Designing a minibinder for a Geminicoccus response regulator

The target is a response regulator from Geminicoccus.

Target sequence: MTLGSAELVILLVEDDPIILLDTSMTLHRLGAGRVDAALTLAEAEAFVNRQRPTVAVMDIELRDGTSFPLADRLQREGTACVFTTGHGAELPIPPDLKDLPIIAKPYDPEQLLLVLKPYLDRKAS

Starting binder sequence: SNESDDTRLAITIEALDEIDEILEELENAPDADSPEGRERIEHYRRLKEEFEAFKAYLEALRQ

Structure prediction before any mutation:
Amino acid sequence: MTLGSAELVILLVEDDPIILLDTSMTLHRLGAGRVDAALTLAEAEAFVNRQRPTVAVMDIELRDGTSFPLADRLQREGTACVFTTGHGAELPIPPDLKDLPIIAKPYDPEQLLLVLKPYLDRKAS
Amino acid sequence: SNESDDTRLAITIEALDEIDEILEELENAPDADSPEGRERIEHYRRLKEEFEAFKAYLEALRQ
Repeated sequence: MTLGSAELVILLVEDDPIILLDTSMTLHRLGAGRVDAALTLAEAEAFVNRQRPTVAVMDIELRDGTSFPLADRLQREGTACVFTTGHGAELPIPPDLKDLPIIAKPYDPEQLLLVLKPYLDRKAS
Repeated sequence: SNESDDTRLAITIEALDEIDEILEELENAPDADSPEGRERIEHYRRLKEEFEAFKAYLEALRQ
């Protein structure tokens, strides 16, 4: 299974640089047109300010806070959002965000592709 | 853009630093010479080689 299009803009927000880089490189190999990779919420916000992503995949907890405010902003702007989470206790998810997909870490690229595939298919319609 | 490549380079450098720390820890662990320990070490060594090649590619783009 491959990602379909140069028009897909993926924002990845992940504070583990190994995971962030490995996932970004894998998505490029699978055909993603653009991957904006951010280690922090501040970096992610800078990317979003310059260009709205098609989809955002975000750790719930990052070194500079939670991704909840960014996810709320992105939803209002029409971006599809997916959370990732590590092992351990789950933070209370705000009611407005509780229905967003959550992927547990560690995940592999095929798992991420399955979550992203509906957005690729919408582009084709 | 040049900003995106600068950001990727910074992330790559940070990832390589973390891999070095992980490798040091794994290589000094009591189970380093077990089959599982050797597999984890080899995994991170292959990943390090891949990230070093990507770093060199990004550095060449910044000419």

All structures and effects on binding described here are computed, not measured.

1. What does F51R do to the starting design, whose F51, on the second helix, rests against the target's I18, L21, D22 and M25? The edit is predicted to be very harmful, and the variant has no reliable placement on the target. Arginine could in principle pair with D22, but three of the four neighbors are hydrophobic, and the likely cost is losing a ring that fits among them.

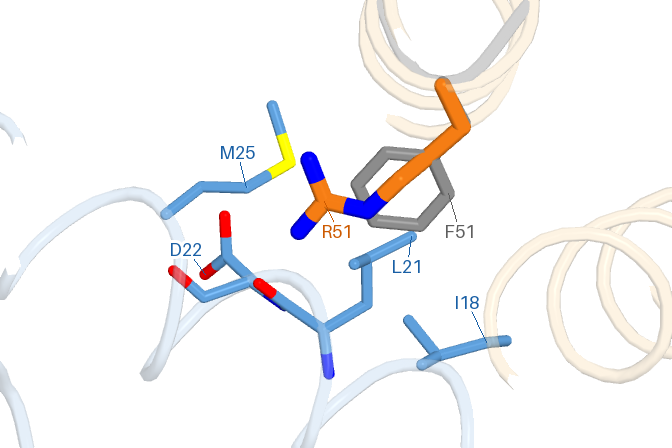
F51R is overlaid on the earlier design's pose, with the old side chain in gray, the new one in orange and the target's I18, L21, D22 and M25 in blue. Dashes in these pictures mark polar contacts in a single prediction; the text follows the consensus of the predictions, so the two can differ.

2. On the binder's first helix, I19 touches the target's I18. How does I19G fare? It too is predicted to be very harmful, leaving the binding pose uncertain. Glycine has no side chain to cover I18 and tends to destabilize helices, so either effect could be responsible.

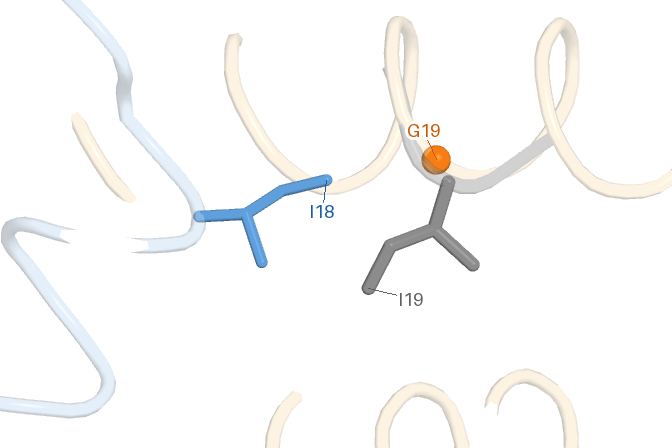
I19G is superimposed on the earlier design's pose, beside the target's I18.

3. What happens with F51W, which puts a larger aromatic side chain where the binder's phenylalanine meets the target's I18, L21, D22 and M25? The prediction is that it does great harm. No dependable pose emerges. Being aromatic is apparently not enough here, and tryptophan's double ring may be the wrong size or shape for the space.

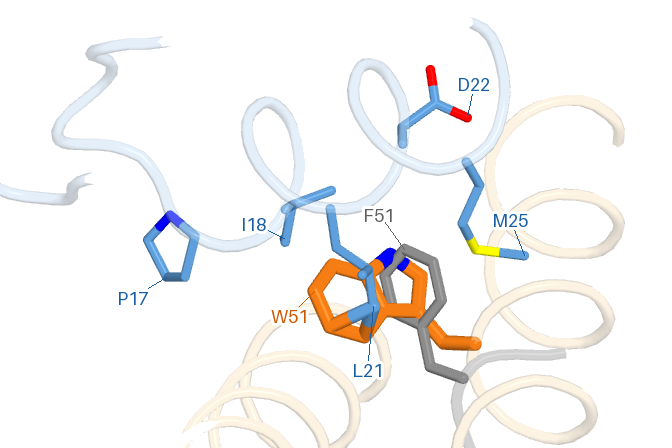
F51W is shown with the target's P17, I18, L21, D22 and M25.

4. The binder's E14 lies on the first helix, against the target's P17. What is the effect of E14M? This edit is predicted to be harmless, though no improvement, so the starting design remains the running best. Methionine keeps the contact with P17 and reaches the target's L39. Elsewhere, the binder's I11 gains a contact with P17, while its T7 loses one with the target's F47. A flexible, unbranched side chain seems to fit here, but the extra hydrophobic contact brings no net benefit.

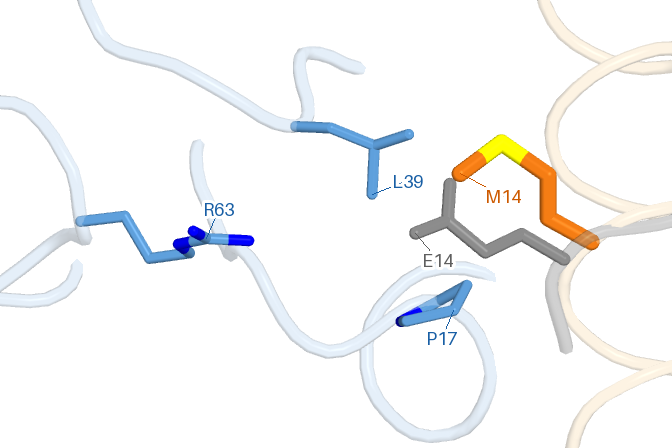
E14M appears alongside the target's P17, L39 and R63.

5. How does E14F, which replaces the same glutamate next to the target's P17 with a ring, compare with the running best? It is predicted to be plainly harmful, and the model cannot place the variant with confidence. Since methionine is tolerated, the loss of charge is an unlikely explanation. The rigid bulk of phenylalanine is the more probable obstacle.

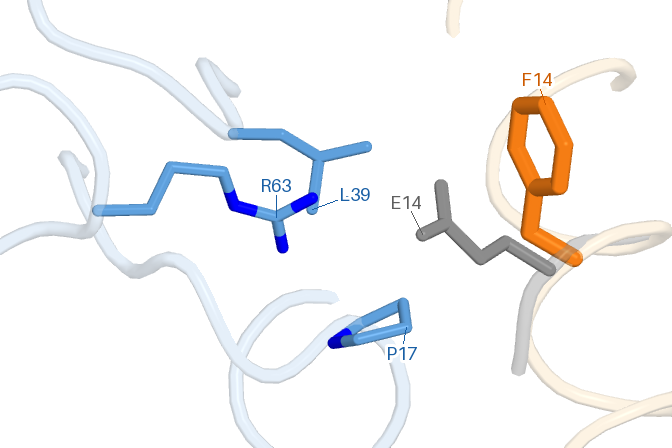
E14F is drawn with the target's P17, L39 and R63.

6. The binder's E18, on the first helix, touches the target's P17 and I18 and sits near D16, which is also negatively charged. What comes of E18H? Clear harm is predicted, with no trustworthy pose from which to read new contacts. Removing the like charge is evidently not sufficient. Histidine is short, rigid and mostly neutral, and may simply suit this spot poorly.

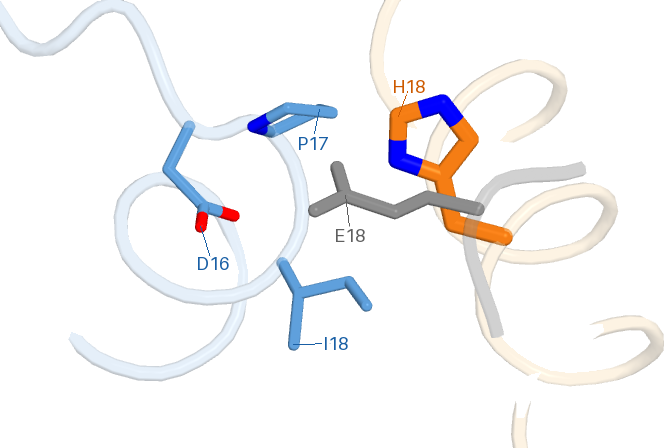
E18H is shown near the target's D16, P17 and I18.

7. What about E18R, which reverses the charge of that glutamate beside the target's D16, P17 and I18? The edit is predicted to be very helpful, and the variant becomes the running best. R18 lies against I18, no longer contacts P17 and removes the like-charge pairing with D16. Farther along the helix, the binder's S4 gains a hydrogen bond and its R8 a salt bridge, both to the target's D36, while T7 loses touch with the target's F47. A long, positive side chain probably suits the acidic surroundings in a way histidine does not. No salt bridge to D16 appears, however, and some of the gain may come from a shift in how the helix sits.

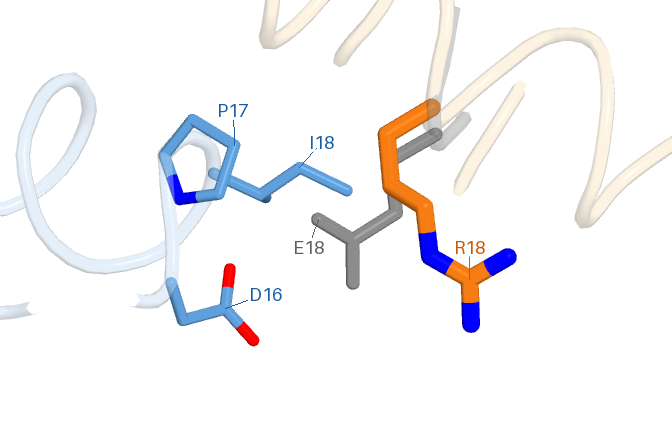
E18R is shown with the target's D16, P17 and I18.

8. With E18R carried forward, what does F51N do at the position that contacts the target's I18, L21, D22 and M25? It is predicted to be severely harmful, and the binder's placement becomes unreliable. Asparagine is small and polar, so it presumably cannot cover the hydrophobic surface that phenylalanine does.

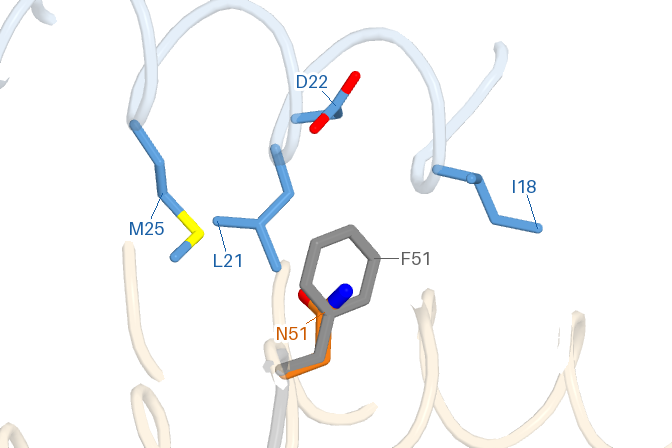
F51N is laid over the earlier design's pose, among the target's I18, L21, D22 and M25.

9. From the first helix, the binder's I11 nestles against the target's L20, A37 and L39. How does the design respond to I11M? Although one hydrophobic residue replaces another, the edit is predicted to be very harmful. No convincing pose is found. This suggests that the site depends on isoleucine's compact, branched shape, which the longer and more flexible methionine does not reproduce.

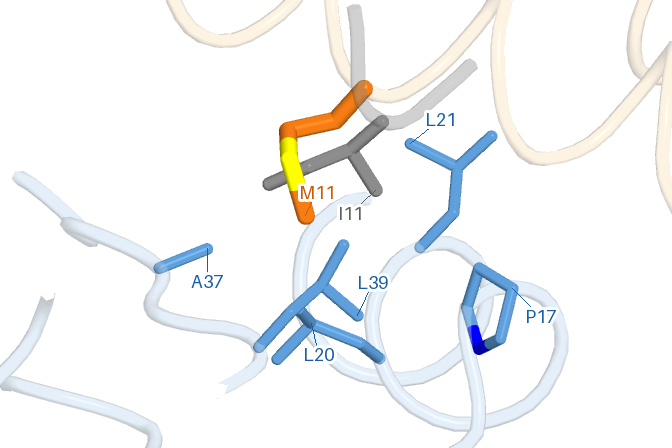
I11M is pictured with the target's P17, L20, L21, A37 and L39.

10. The binder's E50, on the second helix, touches the target's M25, forms a salt bridge with R29 and lies near the like-charged D22. What follows from E50F? The model predicts a very harmful effect and gives no firm pose. Phenylalanine would remove the repulsion from D22, but it cannot form the salt bridge. That loss, or the added bulk, probably outweighs any relief.

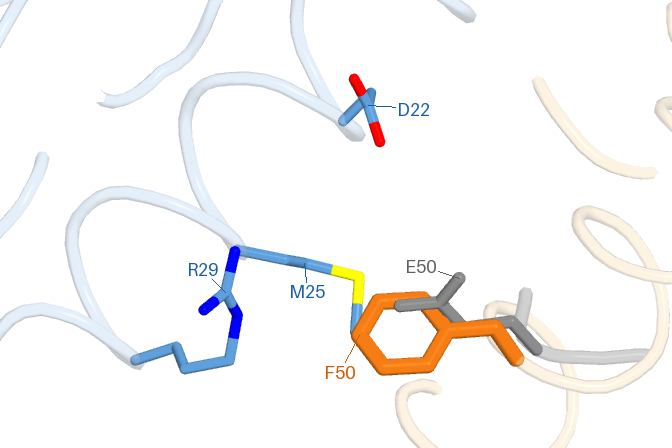
E50F is shown beside the target's D22, M25 and R29.

11. On the first helix, the binder's R8 makes a salt bridge with the target's D36 and a hydrogen bond to the backbone of V35, while sitting close to the positive R34. What does R8Y do? It is predicted to be clearly helpful and joins E18R in the new running best. Y8 keeps a hydrogen bond to the V35 backbone, adds one to the target's S24 and lies against L21, S24 and A37. The salt bridge is gone, but so is the like-charge pairing with R34. Tyrosine probably suits this mixed surface because its ring covers hydrophobic groups while its hydroxyl serves polar ones.

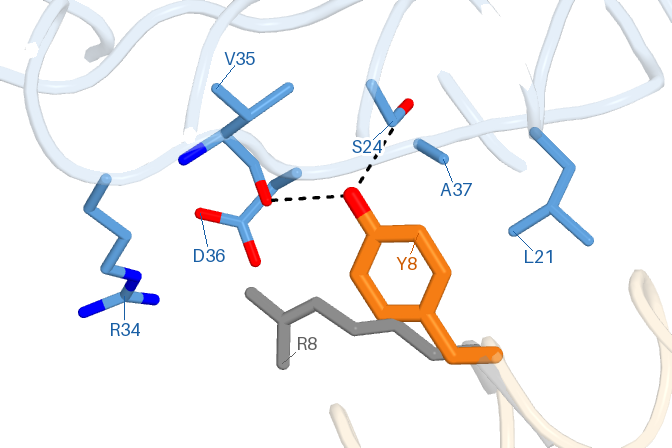
R8Y is drawn with the target's L21, S24, R34, V35, D36 and A37.

12. What is the effect of E42A, at a position on the binder's second helix that has no lasting contact with the target? The edit is predicted to be harmless but brings no gain, and it is not kept. Alanine makes no steady contact either. It is well suited to helices, and the glutamate's charge seems to matter little this far from the interface.

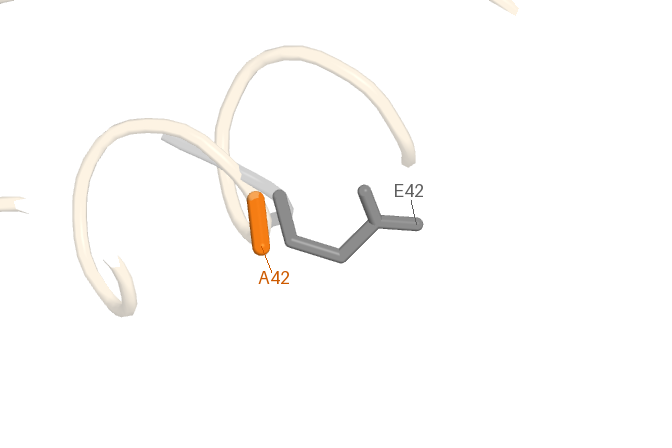
E42A is shown with no target residue near enough to draw.

13. The binder's A56, also on the second helix, has no persistent partner on the target. Does A56V change anything? It is predicted to be harmless, leaving the running best as it is. Valine likewise stays out of contact, so its extra hydrophobic surface presumably has nothing on the target to cover.

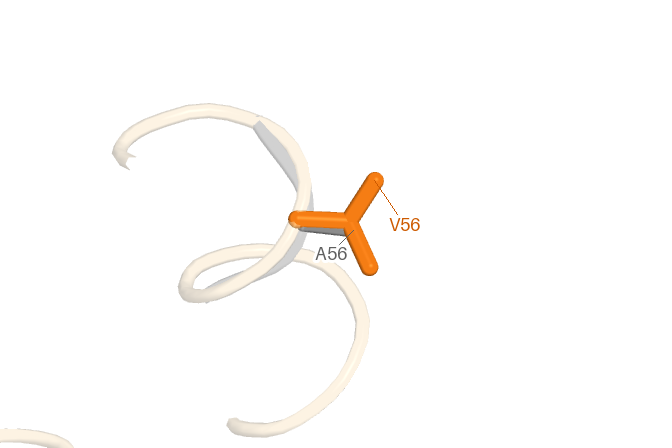
A56V is pictured without target residues, as none lies close enough.

14. How does the running best take F51S, which puts a small hydroxyl side chain in place of the ring against the target's I18, L21, D22 and M25? A very harmful result is predicted. S51 only grazes L21 and M25. The binder's A15 gains a contact with the target's L21 and its L47 one with D22, but Y8 loses its contact with L21, and a salt bridge between the binder's E14 and the target's R63 disappears. Serine probably leaves a gap that these rearrangements cannot make up for.

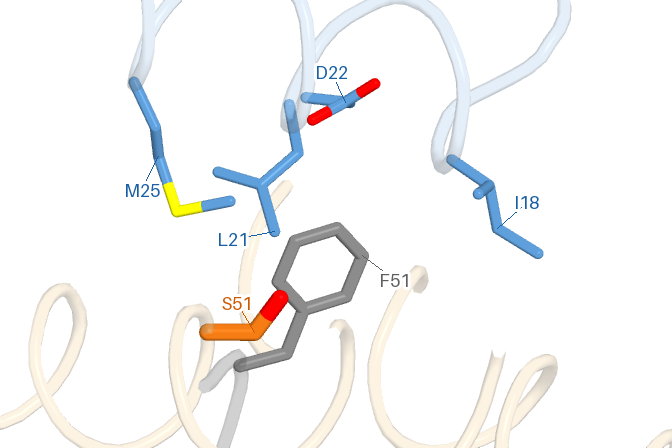
F51S is shown among the target's I18, L21, D22 and M25.

15. The binder's I22, on the first helix, just brushes the target's I18. What does I22L bring? The swap is predicted to be harmless, with no advantage, and is not carried forward. L22 has no steady contact with the target, while the binder's L47 picks up one with D22. Side-chain shape seems to matter little at this fringe of the interface.

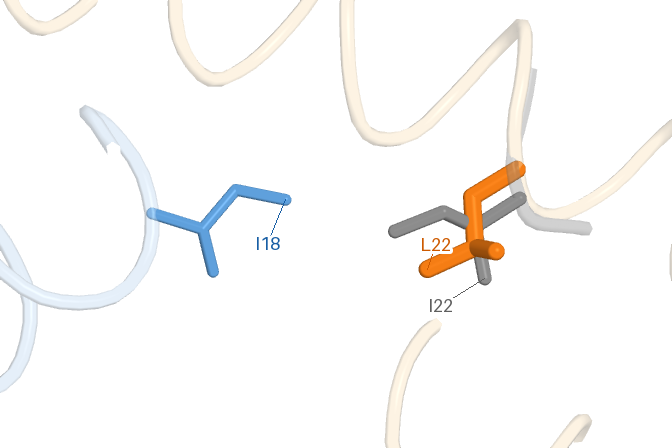
I22L appears next to the target's I18.

16. What happens when T12M lengthens the binder's first-helix threonine, which rests on the target's L21? The edit is predicted to be highly harmful. M12 still touches L21, but on the other helix the binder's E50 loses both its contact with the target's M25 and its salt bridge with R29. The longer side chain may push the second helix out of position. A contact can survive at the edited site while others are lost some distance away.

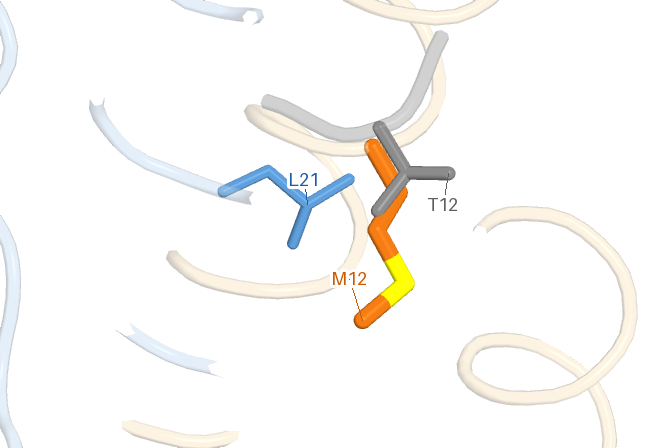
T12M is drawn with the target's L21.

17. How does F51K fare, placing a lysine where the binder's phenylalanine meets the target's I18, L21, D22 and M25? It is predicted to be very harmful. K51 forms a salt bridge with D22 and touches L21, but no longer contacts I18 or M25. The binder's Y8 loses its contacts with the target's L21 and A37 and its hydrogen bond to S24, bonding to H28 instead. The binder's I11 and E14 gain contacts with the target's L21 and L39, respectively. The binder appears to shift, and the new charge pair seems a poor exchange for the ring's fit.

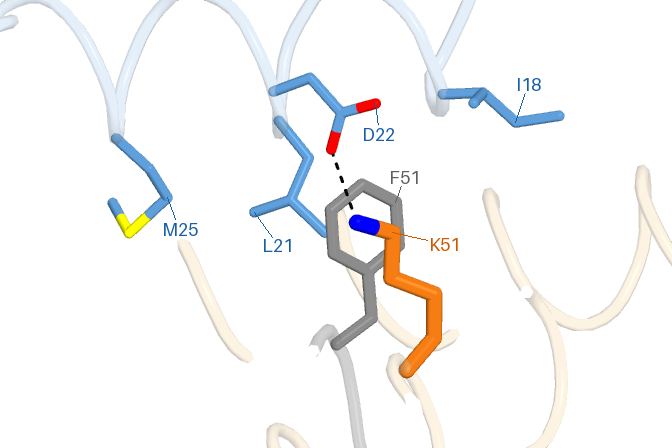
F51K is pictured with the target's I18, L21, D22 and M25.

18. One helical turn beyond F51, the binder's F54 covers the target's L21 and M25. What is the result of F54S? Plain harm is predicted, though less than for the edits at position 51. S54 makes no lasting contact with the target. The likely cost is reduced cover for L21 and M25, which F51 also touches.

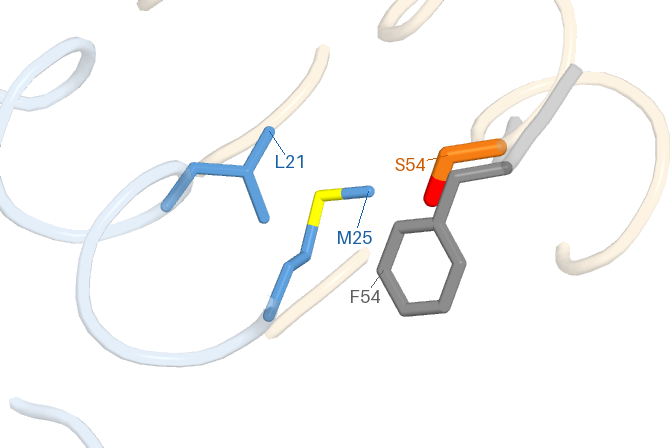
F54S is shown beside the target's L21 and M25.

The best design overall carries R8Y+E18R. It is predicted to bind far better than the starting design, and its interface is modelled with confidence.

Final binder sequence: SNESDDTYLAITIEALDRIDEILEELENAPDADSPEGRERIEHYRRLKEEFEAFKAYLEALRQ

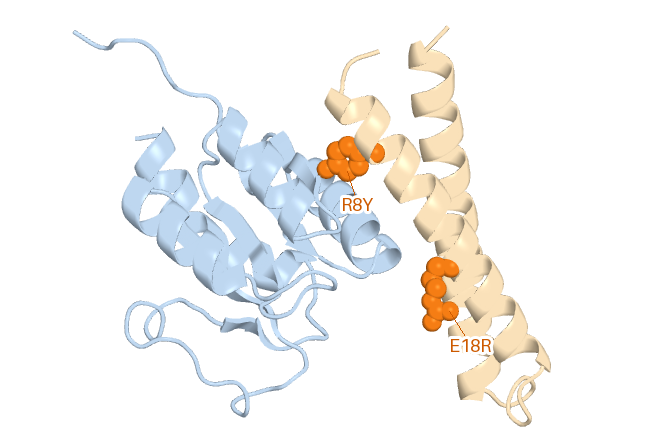
The whole final complex is shown with the target in pale blue, the binder in pale orange and the side chains changed by R8Y+E18R as orange spheres.

The predictions favor a binder that closely fits the hydrophobic face formed by the target's P17, I18, L20, L21 and M25, together with the nearby A37 and L39. On the binder's second helix, that means phenylalanine at 51, where larger, smaller and charged replacements all fare much worse, and another at 54 to share L21 and M25. On the first helix, they favor branched isoleucine at 11 against the target's P17, L20 and L39, compact threonine at 12 against L21, and isoleucine at 19 against I18. The binder's A15 also contacts P17 and I18, but no alternative is tested there.

Around this core, the predictions favor tyrosine at binder position 8, for its ring and its hydrogen bonds to the target's S24 and V35 backbone. They also favor arginine at 18, on the target's I18 and near acidic D16, and glutamate at 50, paired with the target's R29. Position 14 accepts flexible glutamate or methionine, and the edits tried at 22, 42 and 56 make little difference. The changes to avoid, by these predictions, are replacing F51, shrinking I19 to glycine or F54 to serine, and introducing methionine at 11 or 12, phenylalanine at 14 or 50, or histidine at 18.